User: The target is small ribosomal subunit protein uS12 from Pyrococcus furiosus.

Target sequence: MPGKKAPNGEFAGRKLKLKRKKFRWSDIRYKRRVLRLKEKSDPLEGAPQARGIVLEKIAVEAKQPNSGMRKAVRVQLIKNGKVVTAFCPGDGAIKFIDEHDEVIIEGIGGPKGGSMGDIPGIRYKVVKVNRVSLKELVKGRKEKPRR

Starting minibinder sequence: SRREIRRVQRETLDRLIRIYKESGRYSKDIEEKLEMAKAMVDDPDAEDREILVQLIDTAVALKDKGMMSEEDQDRILELLEETFRLL

Co-folded model of the target and the binder:
């Protein structure tokens, strides 16, 4: 009579709510994983260029014995959230790029060209930083926006 | 509709930002995730599915760091689940 419904109902109700919330988070993580499995192989999704935000600056080893480290950036693309590595072309180009900068990247190879010969695995290069051409920054023809 | 999805995702983003700010704590990881999420939600060309992934990753990071109250978790879960239904 007493206790059968009240204790079981209230205690079971709290326990059920906690178990359901744990399941809801697990379900969200599972569905997120399924969304990522549908990921396309081309991060630019056929576009010639893509916008991204710089996560970090890195050095990549060149393949020749006499070559030094090449400079690149890890960039998260705004369109799809994918993270790619983009080469920073030009001597001293990396000094114009900071974490959190907005960049435009594009594919390195032309119609006949392949990957860059001395940097394995890098398929992209930075072409703009904060809407200013990286090439022009390196040549000193333009200044990086301070704001 | 896509317009409805973006409205729900904007609300999710705004709440995640508020949760982080009210925590009074600093996390470079959370700040970077919020920055990316905001850039994506503001971009009409960003894919709604990818925005959802970014928002989930941000929400999970906040939860795992202990920055979400039980009430915040309930609301964020509701918004994320609604977005899945609209997709």
């Amino acid at each position: 009579m007493p206790g059968k419904k009240a204790p079981n109902g209230e205690f079971a109700g709290r326990k059920l709510k906690l178990k359901r919330k744990k399941f809801r988070w697990s379900d969200i993580r599972y569905k997120r994983r399924v969304l990522r499995l549908k990921e396309k192989s081309d991060p630019l999704e056929g576009a010639p260029q893509a916008r991204g935000i710089v996560l970090e600056k890195i050095a990549v080893e060149a393949k020749q014995p006499n070559s030094g480290m090449r400079k690149a950036v890890r960039v998260q693309l705004i369109k799809n959230g994918k993270v790619v590595t983009a080469f920073c072309p030009g001597d001293g180009a990396i000094k114009f790029i900071d974490e959190h900068d907005e960049v435009i990247i594009e594919g390195i190879g032309g119609p006949k060209g392949g990957s860059m010969g001395d940097i394995p695995g890098i398929r992209y290069k930075v072409v703009k930083v904060n809407r200013v051409s990286l090439k022009e920054l390196v040549k000193g023809r333009k200044e990086k926006p301070r704001r | 509709s896509r317009r409805e999805i973006r409205r729900v995702q904007r609300e999710t983003l705004d709440r995640l930002i508020r949760i982080y700010k009210e925590s009074g704590r600093y996390s470079k990881d959370i700040e970077e995730k919020l920055e990316m999420a905001k850039a994506m939600v503001d971009d009409p060309d960003a894919e709604d599915r990818e925005i959802l992934v970014q928002l989930i990753d941000t929400a999970v990071a906040l939860k795992d760091k202990g920055m979400m109250s039980e009430e915040d978790q309930d609301r964020i879960l509701e918004l994320l689940e609604e977005t899945f239904r609209l997709l």

Advisor: Every structure and every effect on binding here is a computational judgment about a modelled interface, not a measurement.

User: The first step edits the binder with Glu70Gln and Leu77Val. Briefly, what happens to binding?

Advisor: It is predicted to suffer greatly. In the starting binder's fourth helix, Glu70 forms a salt bridge and a backbone hydrogen bond with target Lys21, while Leu77 rests against target Arg24 and Trp25. The variant has no reliable placement on the target. Losing the charge, shortening the hydrophobic side chain, or both may be responsible. The start remains the reference, the design to beat.

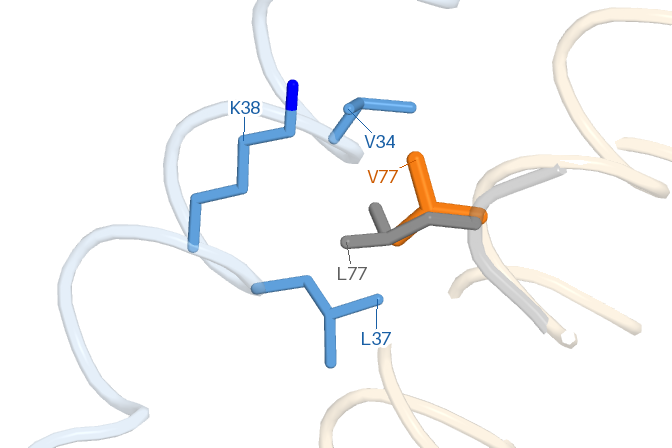
Leu77Val near target Val34, Leu37 and Lys38, with the old binder overlaid on the new pose, the old side chain gray, the new one orange and target residues blue. Each close-up shows one of several predicted models, with close polar atoms joined by dashes; the text goes by what most predictions agree on, which may be fewer bonds.

User: After Glu35Lys and Glu47Gln, does the binder hold the target more or less avidly?

Advisor: Apparently neither; predicted binding is about the same. In the binder's second helix, position 35 gives up its hydrogen bond to target His100. Loop residue 47 escapes the like charge of target Glu45 but loses its backbone hydrogen bond to target Lys79. These effects may offset each other, and the reference stands.

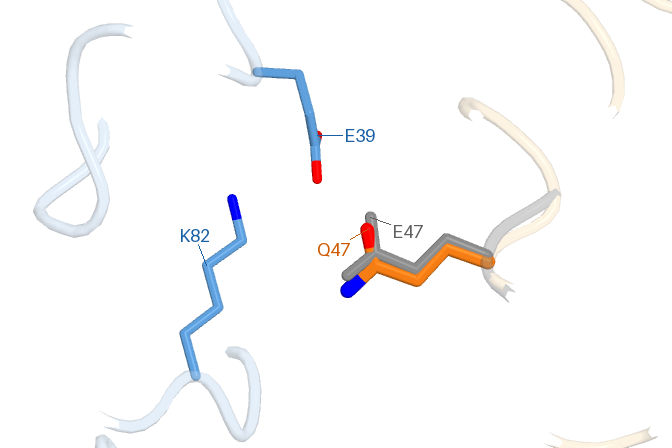
Glu47Gln with target Glu39 and Lys82, the old binder overlaid on the new pose.

User: How would you classify Glu32Leu with Leu52Gln?

Advisor: As slightly affinity-enhancing in the prediction. Binder Glu32, in the second helix, sits near the negative charge of target Glu99. Leucine removes that likely repulsion and still touches target His100, a plausible source of the gain, though neither edit is tested alone. In the third helix, Gln52 meets target Leu35 as leucine does. Both edits enter the reference.

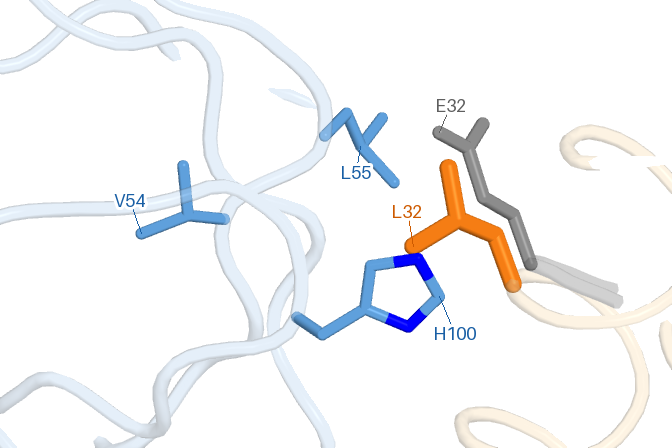
Glu32Leu beside target Val54, Leu55 and His100.

User: What do Glu35Arg and Val60Leu do to binding?

Advisor: They have essentially no predicted effect. Binder Arg35 retains hydrogen bonding to target His100, through that residue's backbone, but approaches the like charge of target Arg147. In the third helix, Leu60 reaches target Trp25 and Arg29, where the reference's valine reaches only Trp25. A gain and a cost could be cancelling. Neither edit is kept.

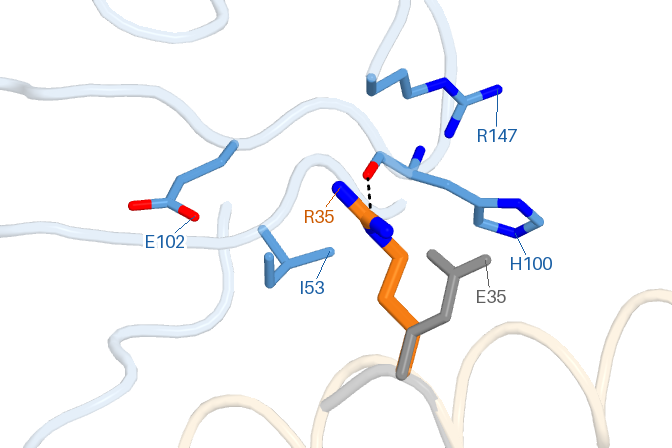
Glu35Arg among target Ile53, His100, Glu102 and Arg147.

User: Is binding tighter or looser with Glu35Arg and Leu80His?

Advisor: It looks unchanged in the model. Binder Arg35 bonds to the backbone of target His100 and touches target Ile53. His80, in the fourth helix, preserves leucine's contact with target Ile28, suggesting that this spot accepts a more polar side chain. The reference stays.

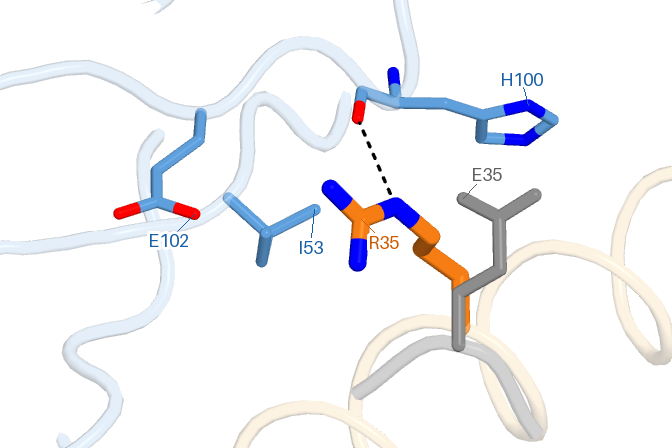
Glu35Arg with target Ile53, His100 and Glu102.

User: Where does Glu31Asp with Glu35Arg fall on affinity?

Advisor: It is computed to be neutral. Binder Glu31, in the second helix, only grazes target His100, whereas Asp31 hydrogen-bonds to it. Arg35 lies against target Ile53 and His100 without glutamate's hydrogen bond, so the bond in effect changes hands. The pair is set aside.

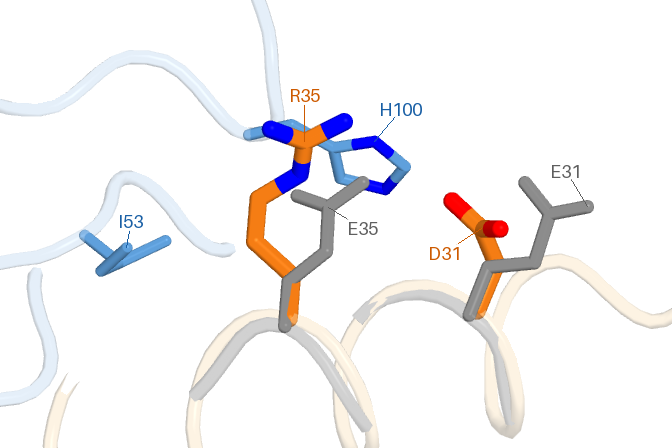
Glu35Arg and Glu31Asp beside target Ile53 and His100.

User: In short, how do Glu35Ser and Asp45Glu affect binding?

Advisor: No real effect is predicted. The small Ser35 loses the hydrogen bond to target His100, which suggests that bond is dispensable. Binder loop residue 45 only brushes target Lys79 with either acid. Neither edit carries forward.

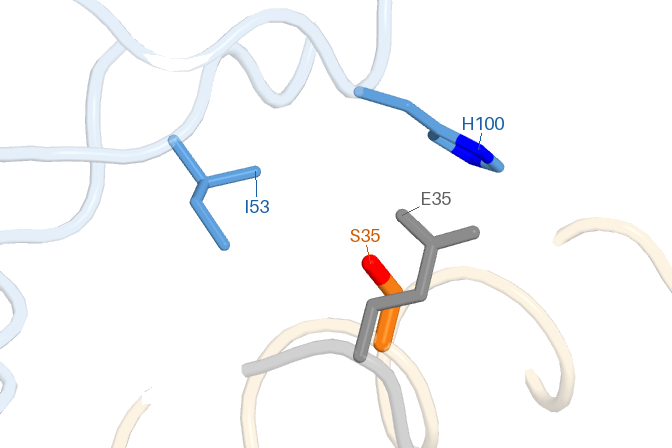
Glu35Ser near target Ile53 and His100.

User: After Glu50Ala and Val60Leu, is binding more or less avid?

Advisor: Far more avid, the prediction says. In the binder's third helix, Ala50 gives up glutamate's salt bridge to target Arg36 but stays against target Asn80, which binder Glu47 now touches too. Leu60 adds contact with target Arg29 to that with Trp25.

A small, uncharged residue may fit better beside the target loop, while leucine may cover the tryptophan more fully. Val60Leu also appears in an earlier neutral step, which hints at a role for Ala50, but neither edit is isolated. Both join the reference.

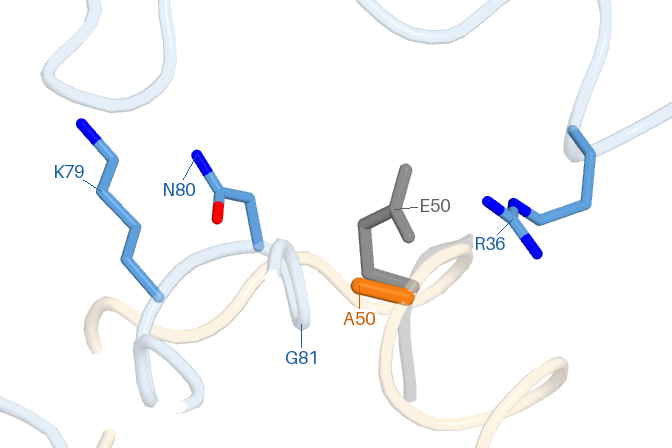
Glu50Ala with target Arg36, Lys79, Asn80 and Gly81.

User: How does Glu31Asp with Met36Val rate?

Advisor: As slightly affinity-enhancing, by computation. In the binder's second helix, Val36 keeps methionine's contacts with target Ile53 and Gln76 but lets go of target Leu77 and Ile78. Asp31, like the glutamate it replaces, hardly reaches target His100. Binder Leu32 and Glu35 gain contact with target Leu55 and Arg147, respectively, so perhaps the compact valine lets the helix settle against the target's strands. This pair is carried forward.

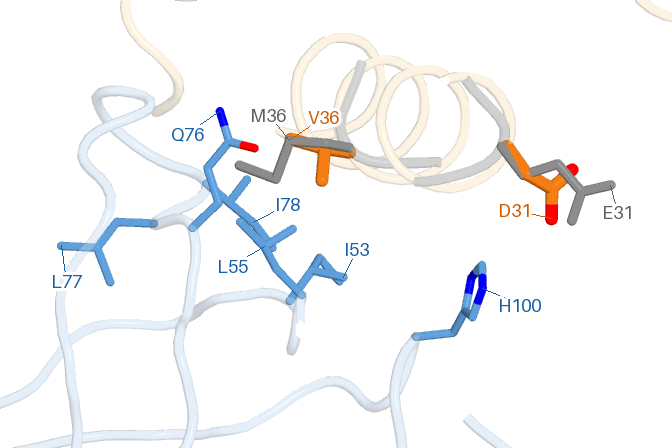
Met36Val and Glu31Asp with target Ile53, Leu55, Gln76, Leu77, Ile78 and His100.

User: What is the effect of Glu35Trp and Arg49Ala?

Advisor: Next to none on predicted binding. Binder Trp35 trades glutamate's salt bridge with target Arg147 for contact with target Ile53, and bonds to the backbone of target His100. In the third helix, Ala49 still touches target Leu35, so arginine's length and charge seem unnecessary there. The reference holds.

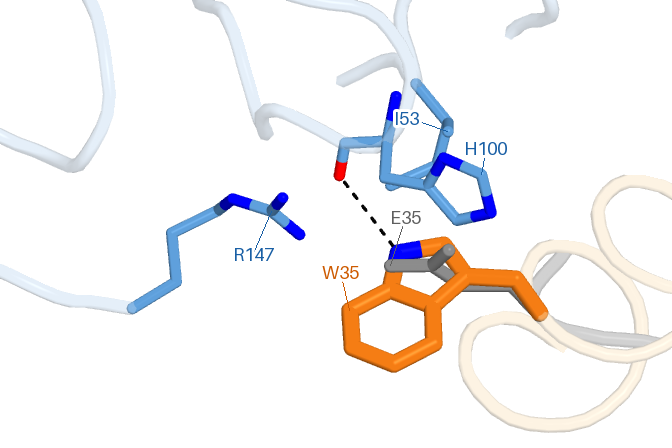
Glu35Trp beside target Ile53, His100 and Arg147.

User: Do Arg49Val and Leu60Ile strengthen or weaken binding?

Advisor: Neither, as modelled. Binder Val49 maintains the contact with target Leu35, and Ile60 those with target Trp25 and Arg29, as might be expected of a side chain of leucine's size and character. Binder Asp64 loses its salt bridge to Arg29 with no evident net cost. The edits are dropped.

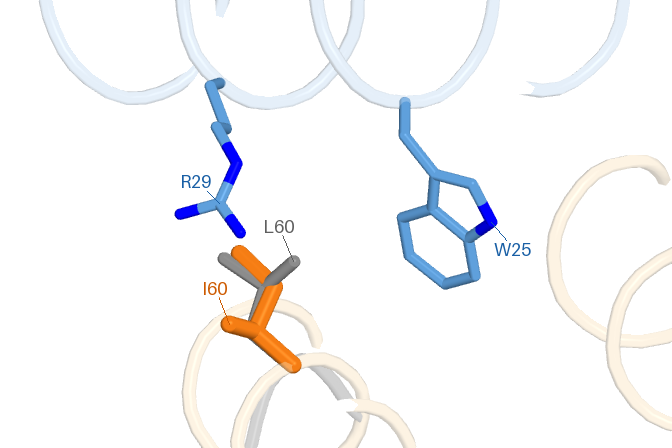
Leu60Ile against target Trp25 and Arg29.

User: How would you class Val36Met with Val53Gln?

Advisor: As affinity-reducing in the prediction. Binder Val53, in the third helix, nestles among target Arg32, Leu35 and Arg36. Gln53 hydrogen-bonds to the backbone of Leu35 but loses Arg32, and its polar end may poorly suit a site lined by leucine and arginine stems. Met36 regains target Ile78 while binder Leu32 loses target Leu55, so that reversal may contribute too. The reference is retained.

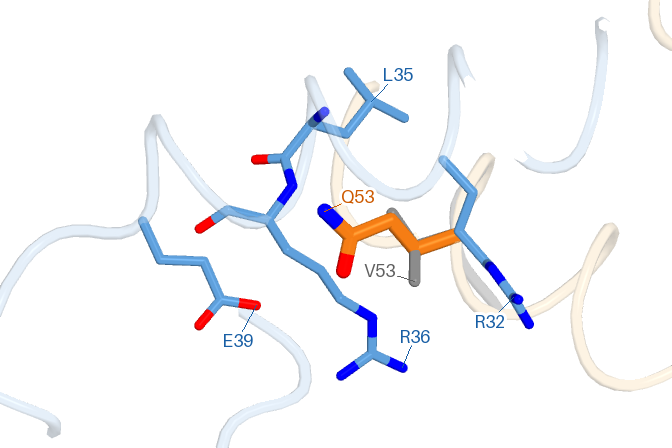
Val53Gln among target Arg32, Leu35, Arg36 and Glu39.

User: Briefly, what about Glu47Gln and Leu77Met?

Advisor: Predicted binding hardly moves. Binder Gln47 replaces a like-charge encounter with target Glu45 by a hydrogen bond and keeps its backbone bond to target Lys79. Met77 holds leucine's contacts with target Arg24 and Trp25 and adds Ile28. Losses elsewhere, including binder Ala59 against Trp25, may balance these gains. Neither edit is adopted.

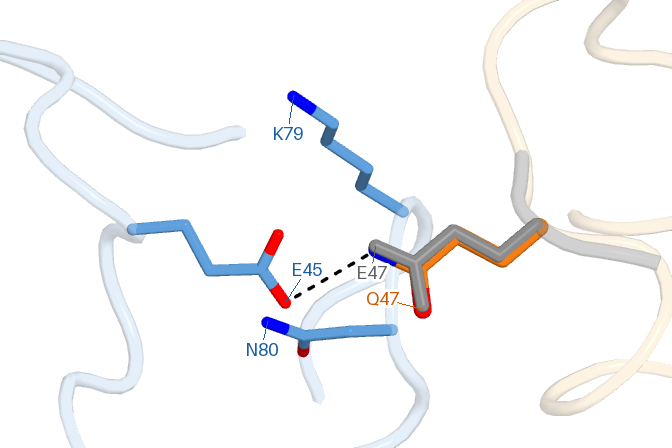
Glu47Gln with target Glu45, Lys79 and Asn80.

User: With Glu35Ile and Arg49Glu, does the binder bind more or less avidly?

Advisor: About as avidly, the model suggests. Binder Ile35 only skims target His100 and Arg147, forfeiting glutamate's polar bonds. Glu49 touches target Leu35 despite the reversed charge, consistent with a contact that needs only side-chain carbon. The reference is unchanged.

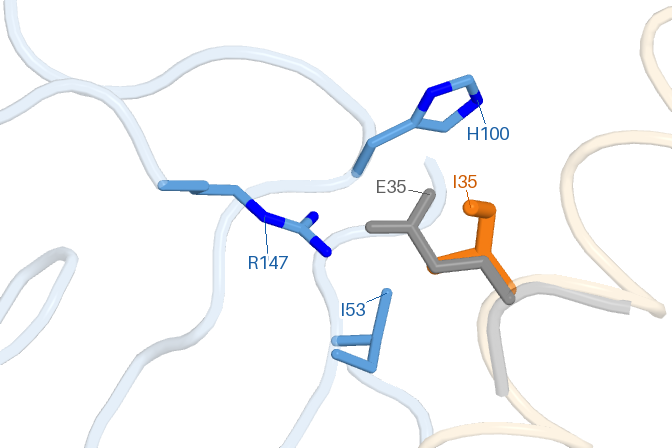
Glu35Ile near target Ile53, His100 and Arg147.

User: Is Glu35Lys with Phe84Met enhancing, reducing or neutral?

Advisor: Neutral for predicted affinity. Binder Lys35 lies against target Ile53 and His100 without the salt bridge to target Arg147. In the fourth helix, Met84 keeps phenylalanine's contacts with target Lys31 and Leu35 but loses Ile28. New contacts, from binder Arg49 to target Lys38 and binder Leu87 to target Leu35, may compensate. The pair is not kept.

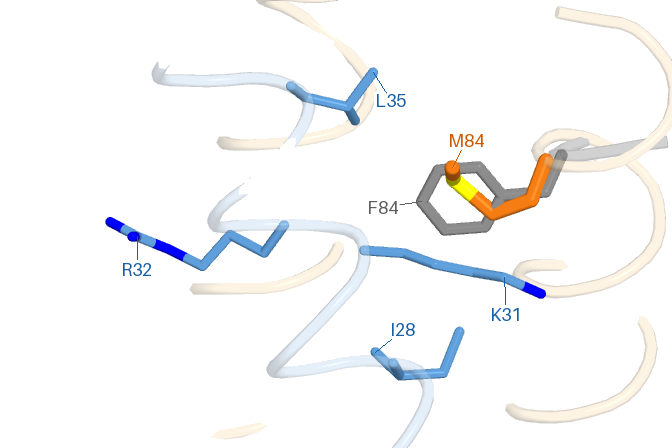
Phe84Met with target Ile28, Lys31, Arg32 and Leu35.

User: What do Gln52Phe and Phe84Tyr do?

Advisor: They leave computed binding much as it is. Binder Phe52 meets target Leu35 as glutamine does, with no new partner for its ring. Tyr84 retains target Lys31 but loses Ile28 and Leu35, and the contacts do not explain why that costs so little. The reference stays.

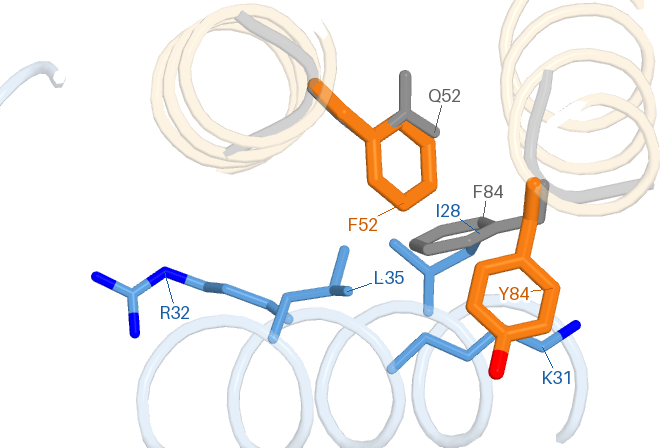
Phe84Tyr and Gln52Phe beside target Ile28, Lys31, Arg32 and Leu35.

User: On the current reference, do Glu35Lys and Glu47Gln tighten or loosen binding?

Advisor: Again neither, by prediction. This time binder Gln47 keeps the backbone bond to target Lys79 and hydrogen-bonds to target Glu45. Lys35 turns an attraction to target Arg147 into a like-charge pairing, possibly cancelling any benefit. Both edits are left behind.

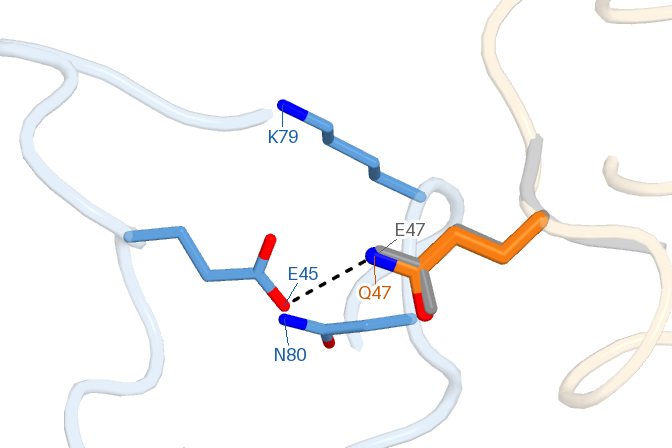
Glu47Gln beside target Glu45, Lys79 and Asn80.

User: Which class fits Asp43Arg with Asp64Glu?

Advisor: Neutral, as modelled. In the binder's loop, Arg43 replaces a salt bridge to target Arg51 with a like-charge contact, while still leaning on target Ile78. Glu64, in the third helix, loses aspartate's bridge to target Arg29 and finds no lasting partner. These charge pairs may contribute little, as is common where water can reach them. The reference stands.

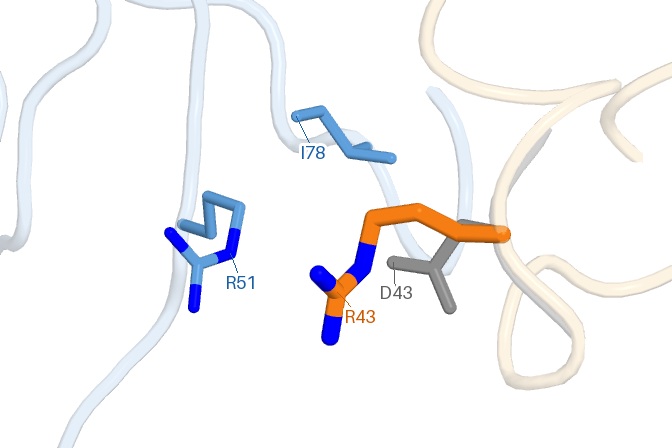
Asp43Arg with target Arg51 and Ile78.

User: Briefly, how does binding respond to Glu35Lys and Val53Asp?

Advisor: It is predicted to weaken. Binder Asp53 forms salt bridges with target Arg32 and Arg36 but loses valine's contact with target Leu35. Lys35 touches target His100 without glutamate's polar bonds. Since Glu35Lys appears in several neutral steps, Asp53 is the likelier cause, perhaps because its bridges cannot repay the cost of stripping water from a charge. The reference is retained.

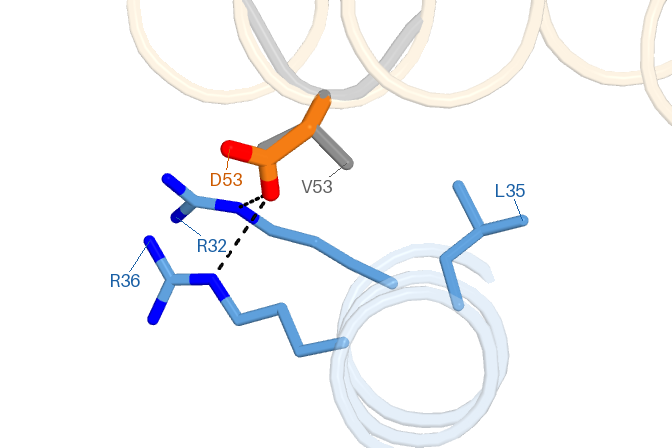
Val53Asp among target Arg32, Leu35 and Arg36.

User: Which design is best overall?

Advisor: The reference carrying Glu31Asp, Glu32Leu, Met36Val, Glu50Ala, Leu52Gln and Val60Leu. It has a confidently modelled interface and is predicted to bind far better than the start.

Final sequence: SRREIRRVQRETLDRLIRIYKESGRYSKDIDLKLEVAKAMVDDPDAEDRAIQVQLIDTALALKDKGMMSEEDQDRILELLEETFRLL

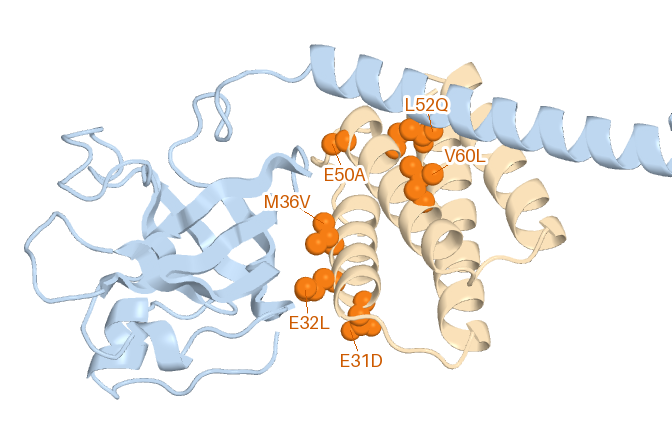
The whole final complex, with the target pale blue, the binder pale orange and side chains that differ from the start as orange spheres.

User: What does this target want from a binder?

Advisor: The predictions favor nonpolar contact with the target's helical face at Trp25, Ile28 and Leu35. On the binder, that means valine at 53, leucine or isoleucine at 60, and leucine or methionine at 77, supported by Ile56 and Phe84. Binder Glu70, Asp74, Glu81 and Asp57 pair with the target's Lys21, Arg24 and Arg32, though their individual worth is untested. Toward the target's strands and loops, the favored binder residues are uncharged and modest in size: Leu32, Val36 and Ala50, each introduced alongside another edit.

Binder positions 35 and 49 accept widely varied side chains, and extra salt bridges do not reliably improve predicted binding. The changes to avoid, judging from paired edits, are a polar or charged residue at 53 and removing the charge at 70 while shortening the side chain at 77.